Mutating a nanobody against ParE

The target is the plasmid stabilization system protein ParE from Gracilimonas: MDDHNFSVRLTEESKENYQQIKTYLISEFGVQVFNFFSEKFLGSLSLISVNPHLFPVFDKAKNIHKAVIRKEVSIFYEINEKENEVIILSIFDNRKDTPDF

The starting binder, a nanobody numbered sequentially along its chain, is: QVQLVESGGGLVQAGGSLRLSCAASGRTSSGKVMGWFRQAPGKEREFVAAISWKDGSTYYADSVKGRFTISRDNAKNTVYLQMNSLKPEDTAVYYCAASIITEALYSDPFAYAYWGQGTQVTVSS

Predicted complex (target, then binder):
């Protein structure tokens, strides 16, 4: 089976978002809770890598898509079809306002 | 599905060298980064080195930079860690790990989905 996967890149903002979630979850709930989050996060990135159009368009004008991890966290990304790349723009806690792009 | 098998660990005197191997099986051509991590008793698992499968870019923890070299053999689906000028503080179980998703988080063990069983490296004074 020959899968054609998109490369996944994180912006500096989304890397910072990830680190903030990691710090928060570990400090408040412990490493096991973060490990569960990380497993789901990696699983979501894997799905996006294989089929970037799997998740719905959030902002058509800006070509931004939204994937949701277990209701708590959203991954906002854009697809660069020309370069076969997915760009993770933001990782956002759904209990807060939608991020401003 | 990726399976990783480490080899090459052992006992060595300080100042000596060892070469670790990590044989990967499965769909490694779609992987993004292969990494080495280590864990000493009572300590957290720490990043040692990583190599990008795509372009061969390498990354090292400051504590091993200049002494360890990560390399790959794409034909054998194998990654190597050449460890020179070994010190007692290098004593640990060394783990090979793979991420098939992204290389952006190469130093974070939580970003690796696949892990080997580990190989013991012991550096005596």
């Amino acid at each position: 089976m020959d899968d054609h996967n998109f490369s996944v890149r994180l912006t500096e903002e989304s890397k910072e978002n990830y680190q903030q979630i990691k710090t928060y979850l570990i400090s408040e709930f412990g490493v096991q809770v973060f490990n569960f989050f990380s497993e789901k996060f990696l699983g979501s990135l894997s799905l996006i890598s294989v089929n970037p159009h799997l998740f719905p368009v959030f902002d058509k004008a800006k070509n931004i898509h939204k994937a949701v991890i277990r209701k708590e966290v959203s991954i906002f990304y854009e697809i660069n079809e020309k370069e076969n790349e997915v760009i993770i723009l933001s990782i956002f806690d759904n209990r807060k306002d939608t991020p401003d792009f | 599905q990726v399976q990783l098998v480490e080899s090459g660990g052992g006992l060595v005197q300080a100042g000596g060298s060892l070469r670790l191997s990590c044989a990967a099986s499965g769909r490694t051509s779609s992987g993004k980064v292969m990494g080495w991590f280590r864990q000493a008793p009572g300590k957290e698992r720490e990043f040692v080195a990583a190599i990008s499968w795509k372009d061969g870019s390498t990354y090292y923890a400051d504590s091993v930079k200049g002494r360890f070299t990560i390399s790959r053999d794409n034909a054998k689906n194998t990654v190597y860690l050449q460890m020179n000028s070994l010190k007692p503080e290098d004593t640990a179980v060394y783990y090979c790990a793979a991420s098939i998703i992204t290389e952006a988080l190469y130093s974070d063990p939580f970003a690796y989905a696949y892990w080997g069983q580990g190989t013991q490296v012991t550096v005596s004074s």

The structures and the effect of every mutation are computed predictions, not measurements.

What is Asp108Arg, in the binder's CDR3 loop, likely to do to binding?

Result: Likely diminish it greatly. Asp108 hydrogen-bonds to the target's Tyr18 and forms a salt bridge with its Lys22. With arginine, no reliable bound arrangement emerges, plausibly because a positive charge now faces that lysine. Asp108 stays.

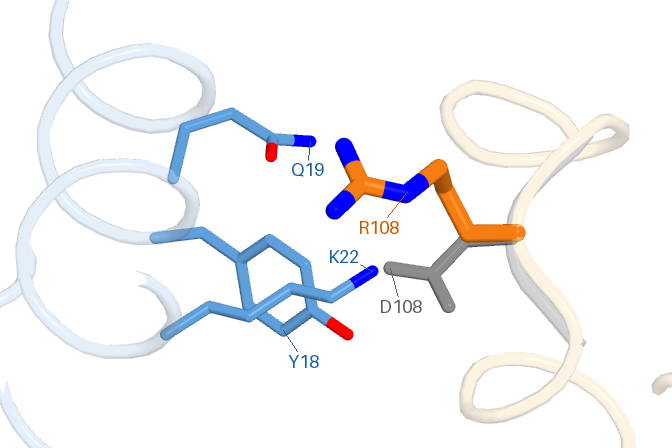
Asp108Arg overlaid on the earlier pose near Tyr18, Gln19 and Lys22, with the old side chain gray, the new one orange and target residues blue. The close-ups each come from a single predicted structure, whose polar contacts are dashed; the description keeps to bonds found in a majority of the models.

Is the version with Ile101Val and Phe110Ser, both in CDR3, predicted to bind better than the best design so far?

Result: No, it is predicted to be a much poorer binder. Valine keeps isoleucine's contacts with the target's Leu45 and Ser46. Phe110 lies against target Lys22, Val31, Phe34 and Asn35, whereas serine keeps only Phe34 and adds a hydrogen bond to Tyr18. The binder's Asp108 also trades Tyr18 for Gln19. Losing the ring is the likelier cause, though the mutations come together. Both are dropped.

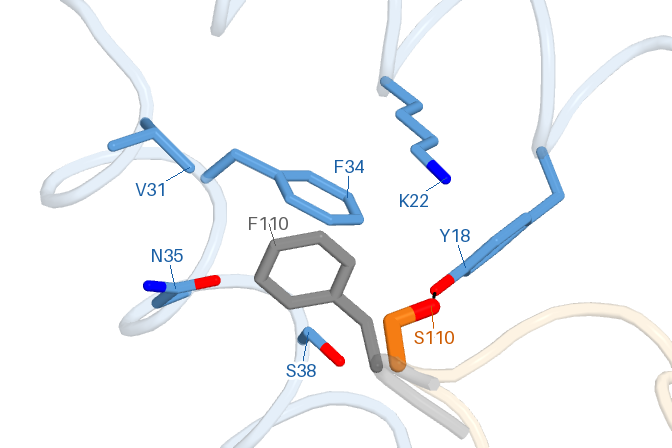
Phe110Ser with target Tyr18, Lys22, Val31, Phe34, Asn35 and Ser38.

What does Phe110Gln do to the binder's predicted affinity?

Result: It lowers predicted affinity sharply. Glutamine touches only the target's Ser38, giving up the ring's other contacts and the backbone hydrogen bond to that serine. A flexible polar chain seems a poor substitute for a ring beside the target's hydrophobic Val31 and Phe34. Phe110 stays.

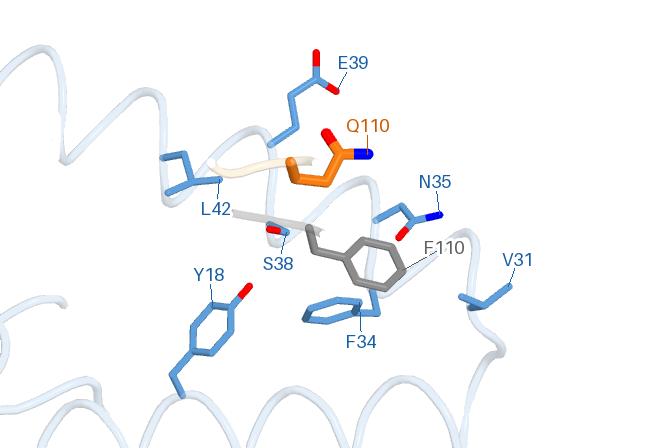
Phe110Gln with target residues including Val31, Phe34, Asn35 and Ser38.

Are Thr102Lys and Asp108Glu, made together in CDR3, likely to strengthen binding?

Result: No, they probably weaken it greatly. Thr102 hydrogen-bonds to the backbone of Val8 in a target strand, and Asp108 holds target Tyr18 and Lys22. The variant has no dependable placement. Both side chains grow longer, which could upset closely spaced hydrogen bonds, but their effects cannot be separated. Neither is kept.

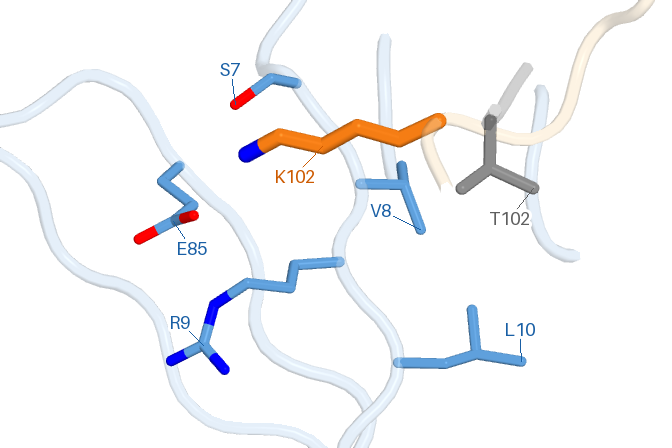
Thr102Lys overlaid on the earlier pose near target Ser7, Val8, Arg9 and Leu10.

What is Tyr112Val, in CDR3, likely to do to binding?

Result: Likely diminish it greatly. Tyr112 only grazes the target's Leu42, yet with valine the complex cannot be modelled with confidence. The contacts do not explain this; perhaps tyrosine supports the loop's own shape. Tyr112 stays.

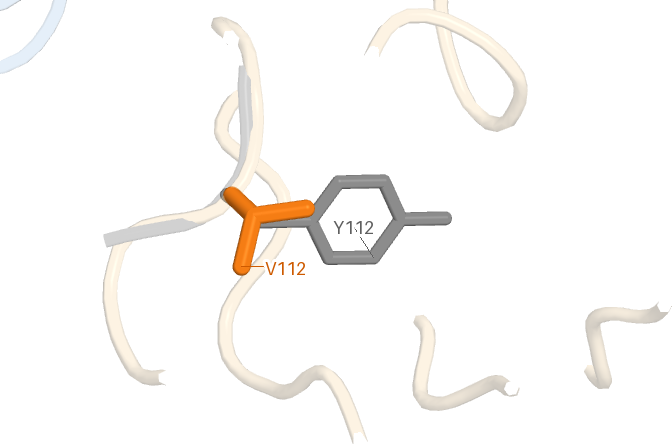
Tyr112Val overlaid on the earlier pose, with no target residue close enough to be drawn.

Is the Leu105Tyr version, altered in CDR3, expected to bind better than the best design so far?

Result: No, it is expected to bind far less well. Leu105 nestles against the target's Leu10 and Tyr18, spanning a strand and a helix. Tyrosine yields no trustworthy pose, suggesting that its rigid ring and hydroxyl fit poorly in this hydrophobic spot. Leu105 stays.

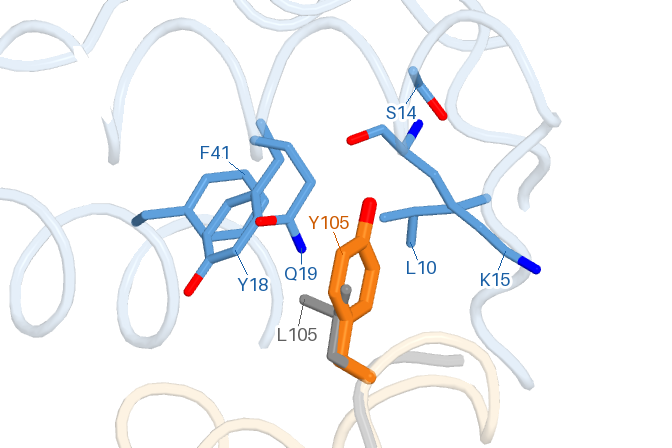
Leu105Tyr overlaid on the earlier pose near target Leu10, Lys15, Tyr18 and Gln19.

What does Thr102Ser do to the binder's predicted affinity?

Result: It raises predicted affinity. Threonine rests against the target's Val8 and hydrogen-bonds to its backbone, while serine makes a backbone-to-backbone bond with it, as paired strands do. Shedding a methyl group may let the loop settle along the strand. Binder Ile100 gains target Leu45 and Ser46 as Ile101 releases Ser46, and binder Ala104 trades target Leu10 for a backbone hydrogen bond to Lys15. This becomes the best design so far.

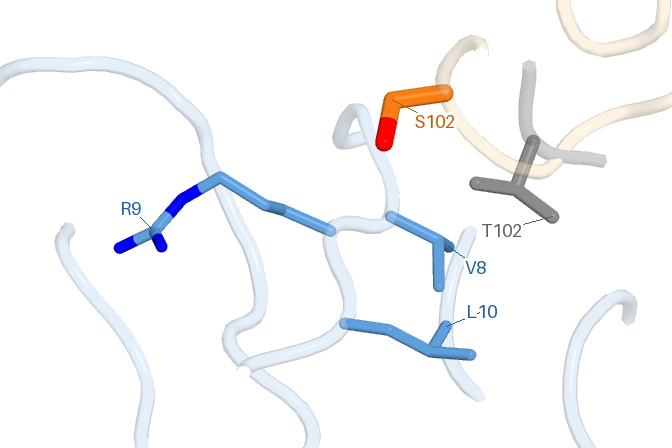
Thr102Ser with target Val8, Arg9 and Leu10.

Is Ala104Tyr, in CDR3, likely to strengthen binding?

Result: No, it probably weakens it greatly. Tyrosine touches the target's Arg9 and Lys15, but alanine's backbone hydrogen bond to Lys15 disappears. The bulky ring may disturb how the loop sits, so added contact need not mean a better fit. Ala104 stays.

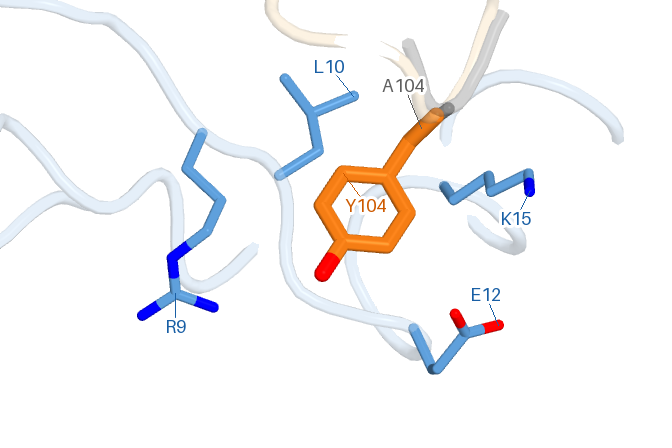
Ala104Tyr with target Arg9, Leu10, Glu12 and Lys15.

What is Phe110His likely to do to binding?

Result: Likely diminish it. Phenylalanine now covers the target's Val31, Phe34, Asn35 and Ser38. Histidine keeps Phe34 and hydrogen-bonds to Asn35 but loses the other two, and binder Leu105 slips off target Lys15. The smaller, more polar ring seems only a partial replacement. Phe110 stays.

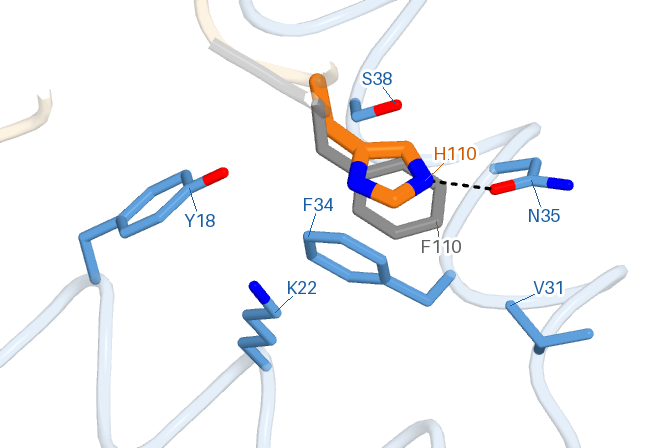
Phe110His with target residues including Val31, Phe34, Asn35 and Ser38.

Is the version with Arg27Lys and Ser29Ala, both in CDR1, predicted to bind better than the best design so far?

Result: No, they are predicted to be on par. Arg27 only brushes the target's Asn5 in this design, and lysine touches Asp3 instead. Alanine gives up Ser29's hydrogen bond to Asn5. These contacts with the loop at the start of the target chain may matter little, or the changes may offset each other. Neither is carried forward.

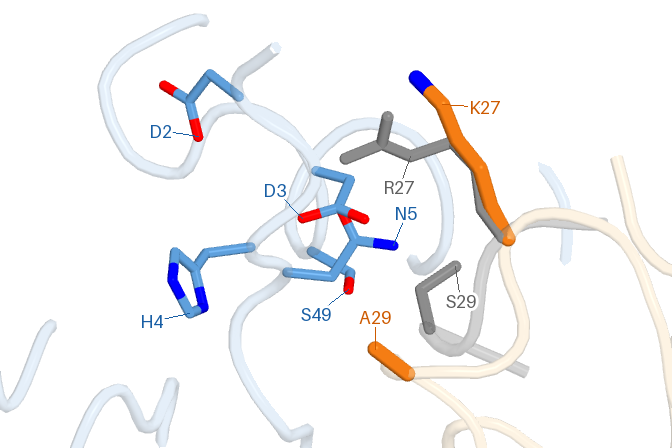
Arg27Lys and Ser29Ala with target Asp2, Asp3, His4 and Asn5.

What does Ala111Phe, in CDR3, do to the binder's predicted affinity?

Result: It lowers predicted affinity sharply. Alanine makes only glancing contact with the target's Tyr18 and Leu42, which might look like room to fill. With phenylalanine, however, the binder finds no convincing position, so the space may not suit a broad, rigid ring. Ala111 stays.

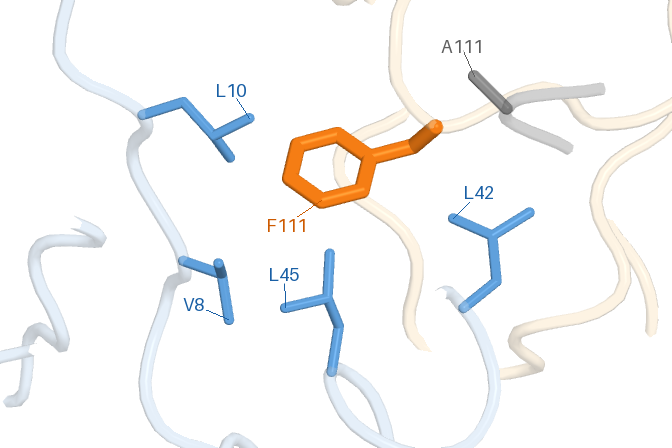
Ala111Phe with target Val8, Leu10, Leu42 and Leu45.

Is Phe110Tyr likely to strengthen binding?

Result: No, it is probably neutral. Tyrosine loses the target's Val31 but keeps Phe34, Asn35 and Ser38, with a backbone hydrogen bond to Ser38. Set beside serine, glutamine and histidine, this suggests that a six-membered aromatic ring is what counts, with the hydroxyl merely tolerated. Phe110 stays.

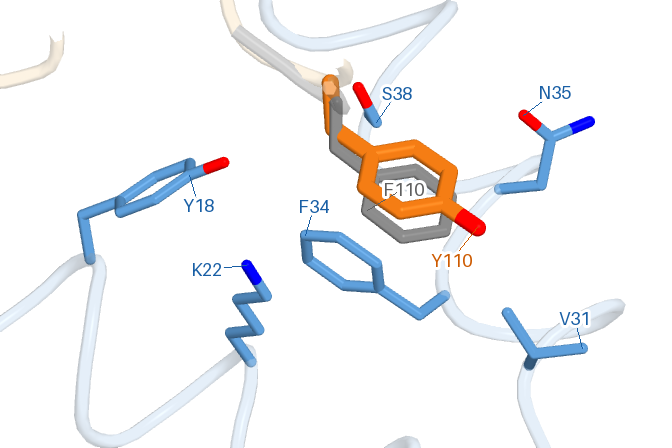
Phe110Tyr with target residues including Val31, Phe34, Asn35 and Ser38.

What are Ser102Tyr and Leu105Tyr together likely to do to binding?

Result: Likely diminish it greatly. Ser102 pairs with the backbone of target Val8, and Leu105 meets target Leu10, Lys15 and Tyr18. The double mutant gives no reliable complex. Leu105Tyr did the same alone, so this step says little about tyrosine at 102. Both are dropped.

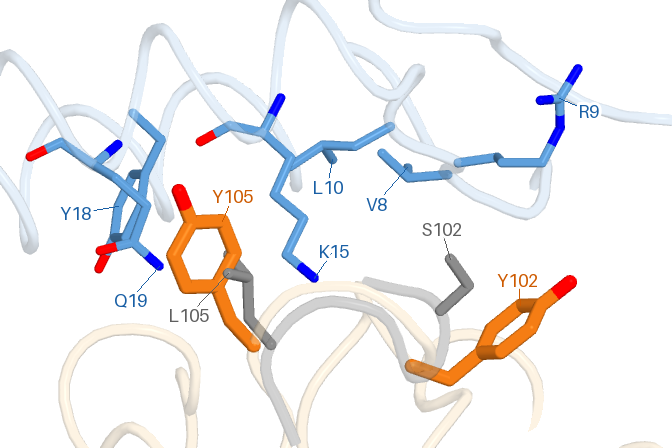
Ser102Tyr and Leu105Tyr overlaid on the earlier pose near target Val8, Leu10, Lys15 and Tyr18.

Is the Glu103Asn version, altered in CDR3, expected to bind better than the best design so far?

Result: Yes, it is expected to be the better binder. Glutamate has no lasting contact with the target, whereas asparagine lies against target Arg9 and hydrogen-bonds to the backbone of Leu10. Its short, neutral amide appears well suited to the strand's edge, extending the bonding begun by Ser102. Binder Ile101 also reaches Leu10, though at target Lys15, Ala104's hydrogen bond gives way to simple contact and Leu105 lets go. Asn103 joins Ser102 in the best design so far.

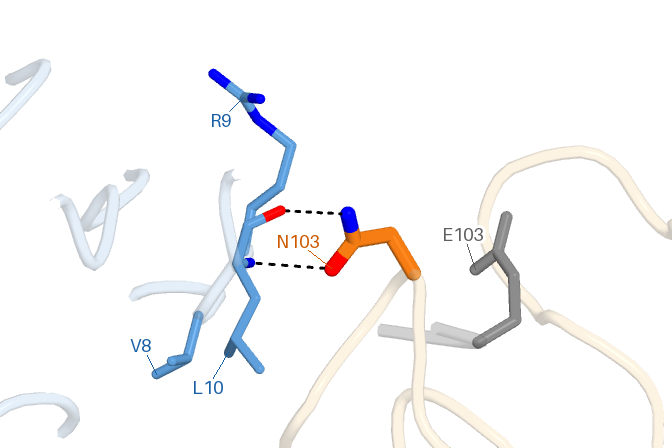
Glu103Asn with target Val8, Arg9 and Leu10.

What does Tyr112Pro do to the binder's predicted affinity?

Result: It lowers predicted affinity sharply. Proline touches the target's Tyr18, Phe41 and Leu42, more than tyrosine does, but the binder shifts on the target. Its Leu105 loses contact with Tyr18, and its Asp108 loses the hydrogen bond to that residue. As with valine, removing the tyrosine may reshape the loop. Tyr112 stays.

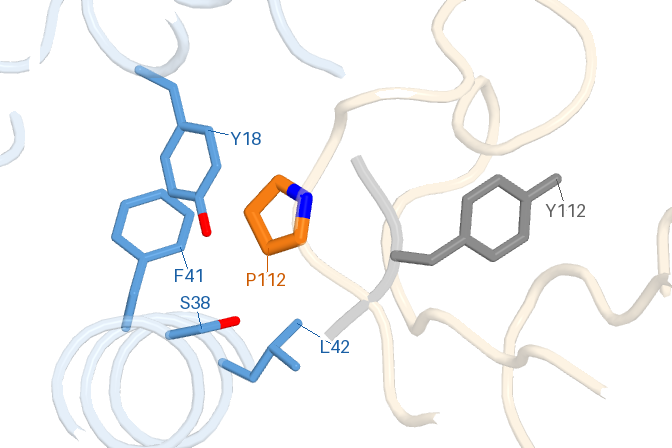
Tyr112Pro, with the old binder laid onto the new pose, near target Tyr18, Ser38, Phe41 and Leu42.

Are Thr28Ser in CDR1 and Ile100Pro in CDR3 likely to strengthen binding?

Result: No, the pair is probably neutral. Serine loses Thr28's faint contact with the target's His4. Proline exchanges Ile100's contacts with target Leu45 and Ser46 for one with Leu42, so one nonpolar contact may be standing in for another. Neither is kept.

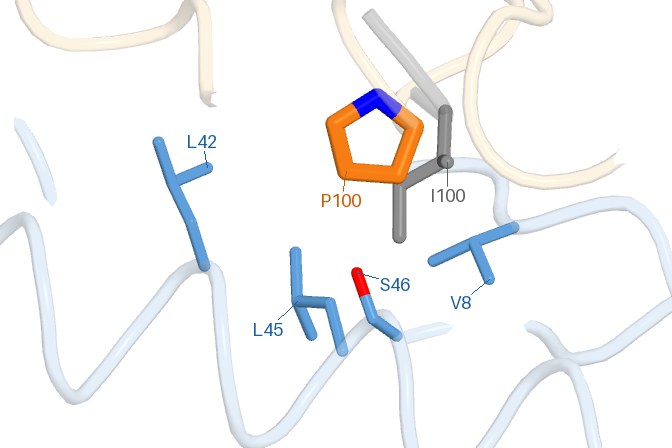
Ile100Pro with target Val8, Leu42, Leu45 and Ser46.

What is Leu105Thr likely to do to binding?

Result: Likely diminish it. Leucine reaches the target's Leu10 and Tyr18, but the shorter, more polar threonine holds no consistent contact, and binder Asp108 loses Tyr18 too. New hydrogen bonds from binder Asn103 to target Lys15 and binder Tyr114 to target Ser46 apparently do not compensate. Taken with tyrosine, this points to a medium-sized hydrophobic side chain. Leu105 stays.

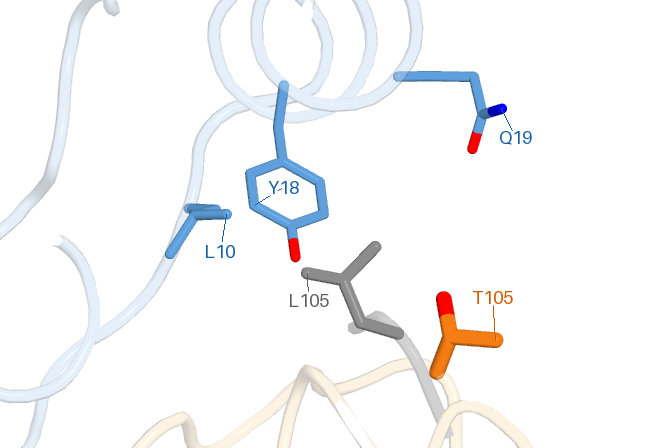
Leu105Thr with target Leu10, Tyr18 and Gln19.

Is the version with Ala104Pro and Ala111Gln predicted to bind better than the best design so far?

Result: Yes, it is predicted to be the better binder. Proline touches the target's Lys15 more lightly than alanine does, while glutamine turns a glancing contact with target Tyr18 into a firm one. Binder Asn103 gains a backbone hydrogen bond to Lys15, and Leu105 gains target Lys15 and Gln19. Proline may stiffen the loop, and flexible glutamine may fit where phenylalanine does not, but neither is tested alone. Both enter the best design so far.

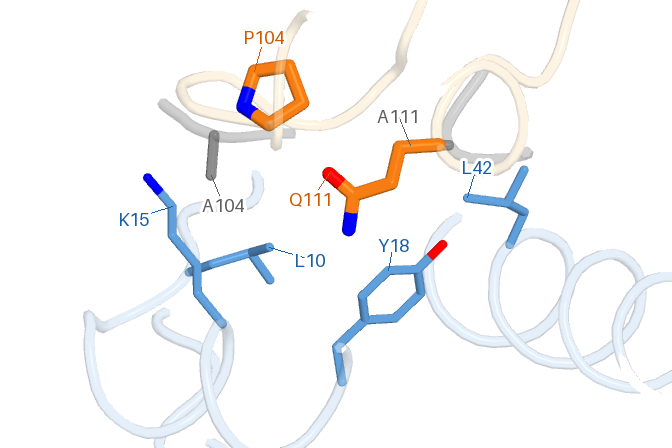
Ala104Pro and Ala111Gln with target Leu10, Lys15, Tyr18 and Leu42.

What does Ala113Lys, in CDR3, do to the binder's predicted affinity?

Result: Nothing meaningful; predicted affinity holds steady. Alanine skims the target's Leu42, and lysine lies along Leu42 and Ser46. It forms no salt bridge, and the extra contact may just offset the cost of restraining a flexible chain. Ala113 stays.

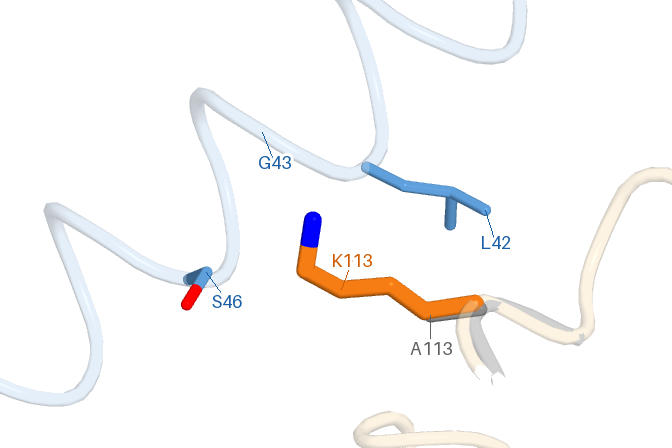
Ala113Lys with target Leu42, Gly43 and Ser46.

The best design overall carries Thr102Ser, Glu103Asn, Ala104Pro and Ala111Gln. It has a confidently modelled interface and is predicted to bind far better than the starting nanobody. Its sequence is: QVQLVESGGGLVQAGGSLRLSCAASGRTSSGKVMGWFRQAPGKEREFVAAISWKDGSTYYADSVKGRFTISRDNAKNTVYLQMNSLKPEDTAVYYCAASIISNPLYSDPFQYAYWGQGTQVTVSS

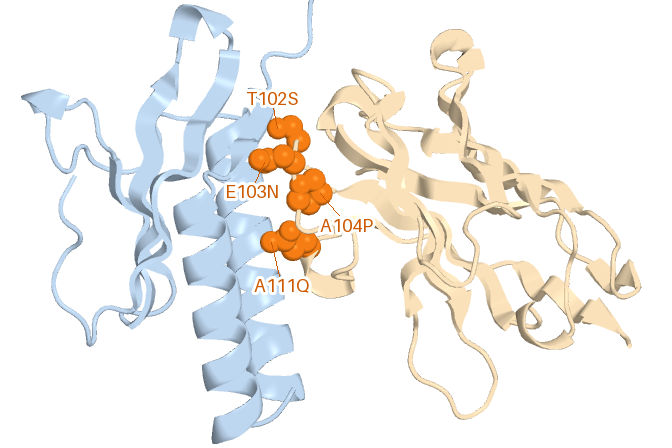
The final complex, with the target pale blue, the binder pale orange and the side chains that differ from the start as orange spheres.

For this target, the predictions favor an interface carried mainly by CDR3. Along the target's strand, they favor short polar residues, Ser102 and Asn103, that hydrogen-bond to the backbone of Val8 and Leu10. Against its helices, they favor leucine at binder position 105 beside Tyr18, aspartate at 108 for Tyr18 and Lys22, and phenylalanine or tyrosine at 110 over Phe34, Asn35 and Ser38. The binder's Ile100 and Ile101 supply hydrophobic contact around target Leu45, and Pro104 and Gln111 are favored as a pair.

The predictions weigh against arginine at binder position 108, the bulky rings tried at 104, 105 and 111, smaller or more polar replacements at 105 and 110, and replacing Tyr112, however little it touches the target. The changes tried in CDR1 and at 100 and 113 appear to be tolerated without improving predicted binding.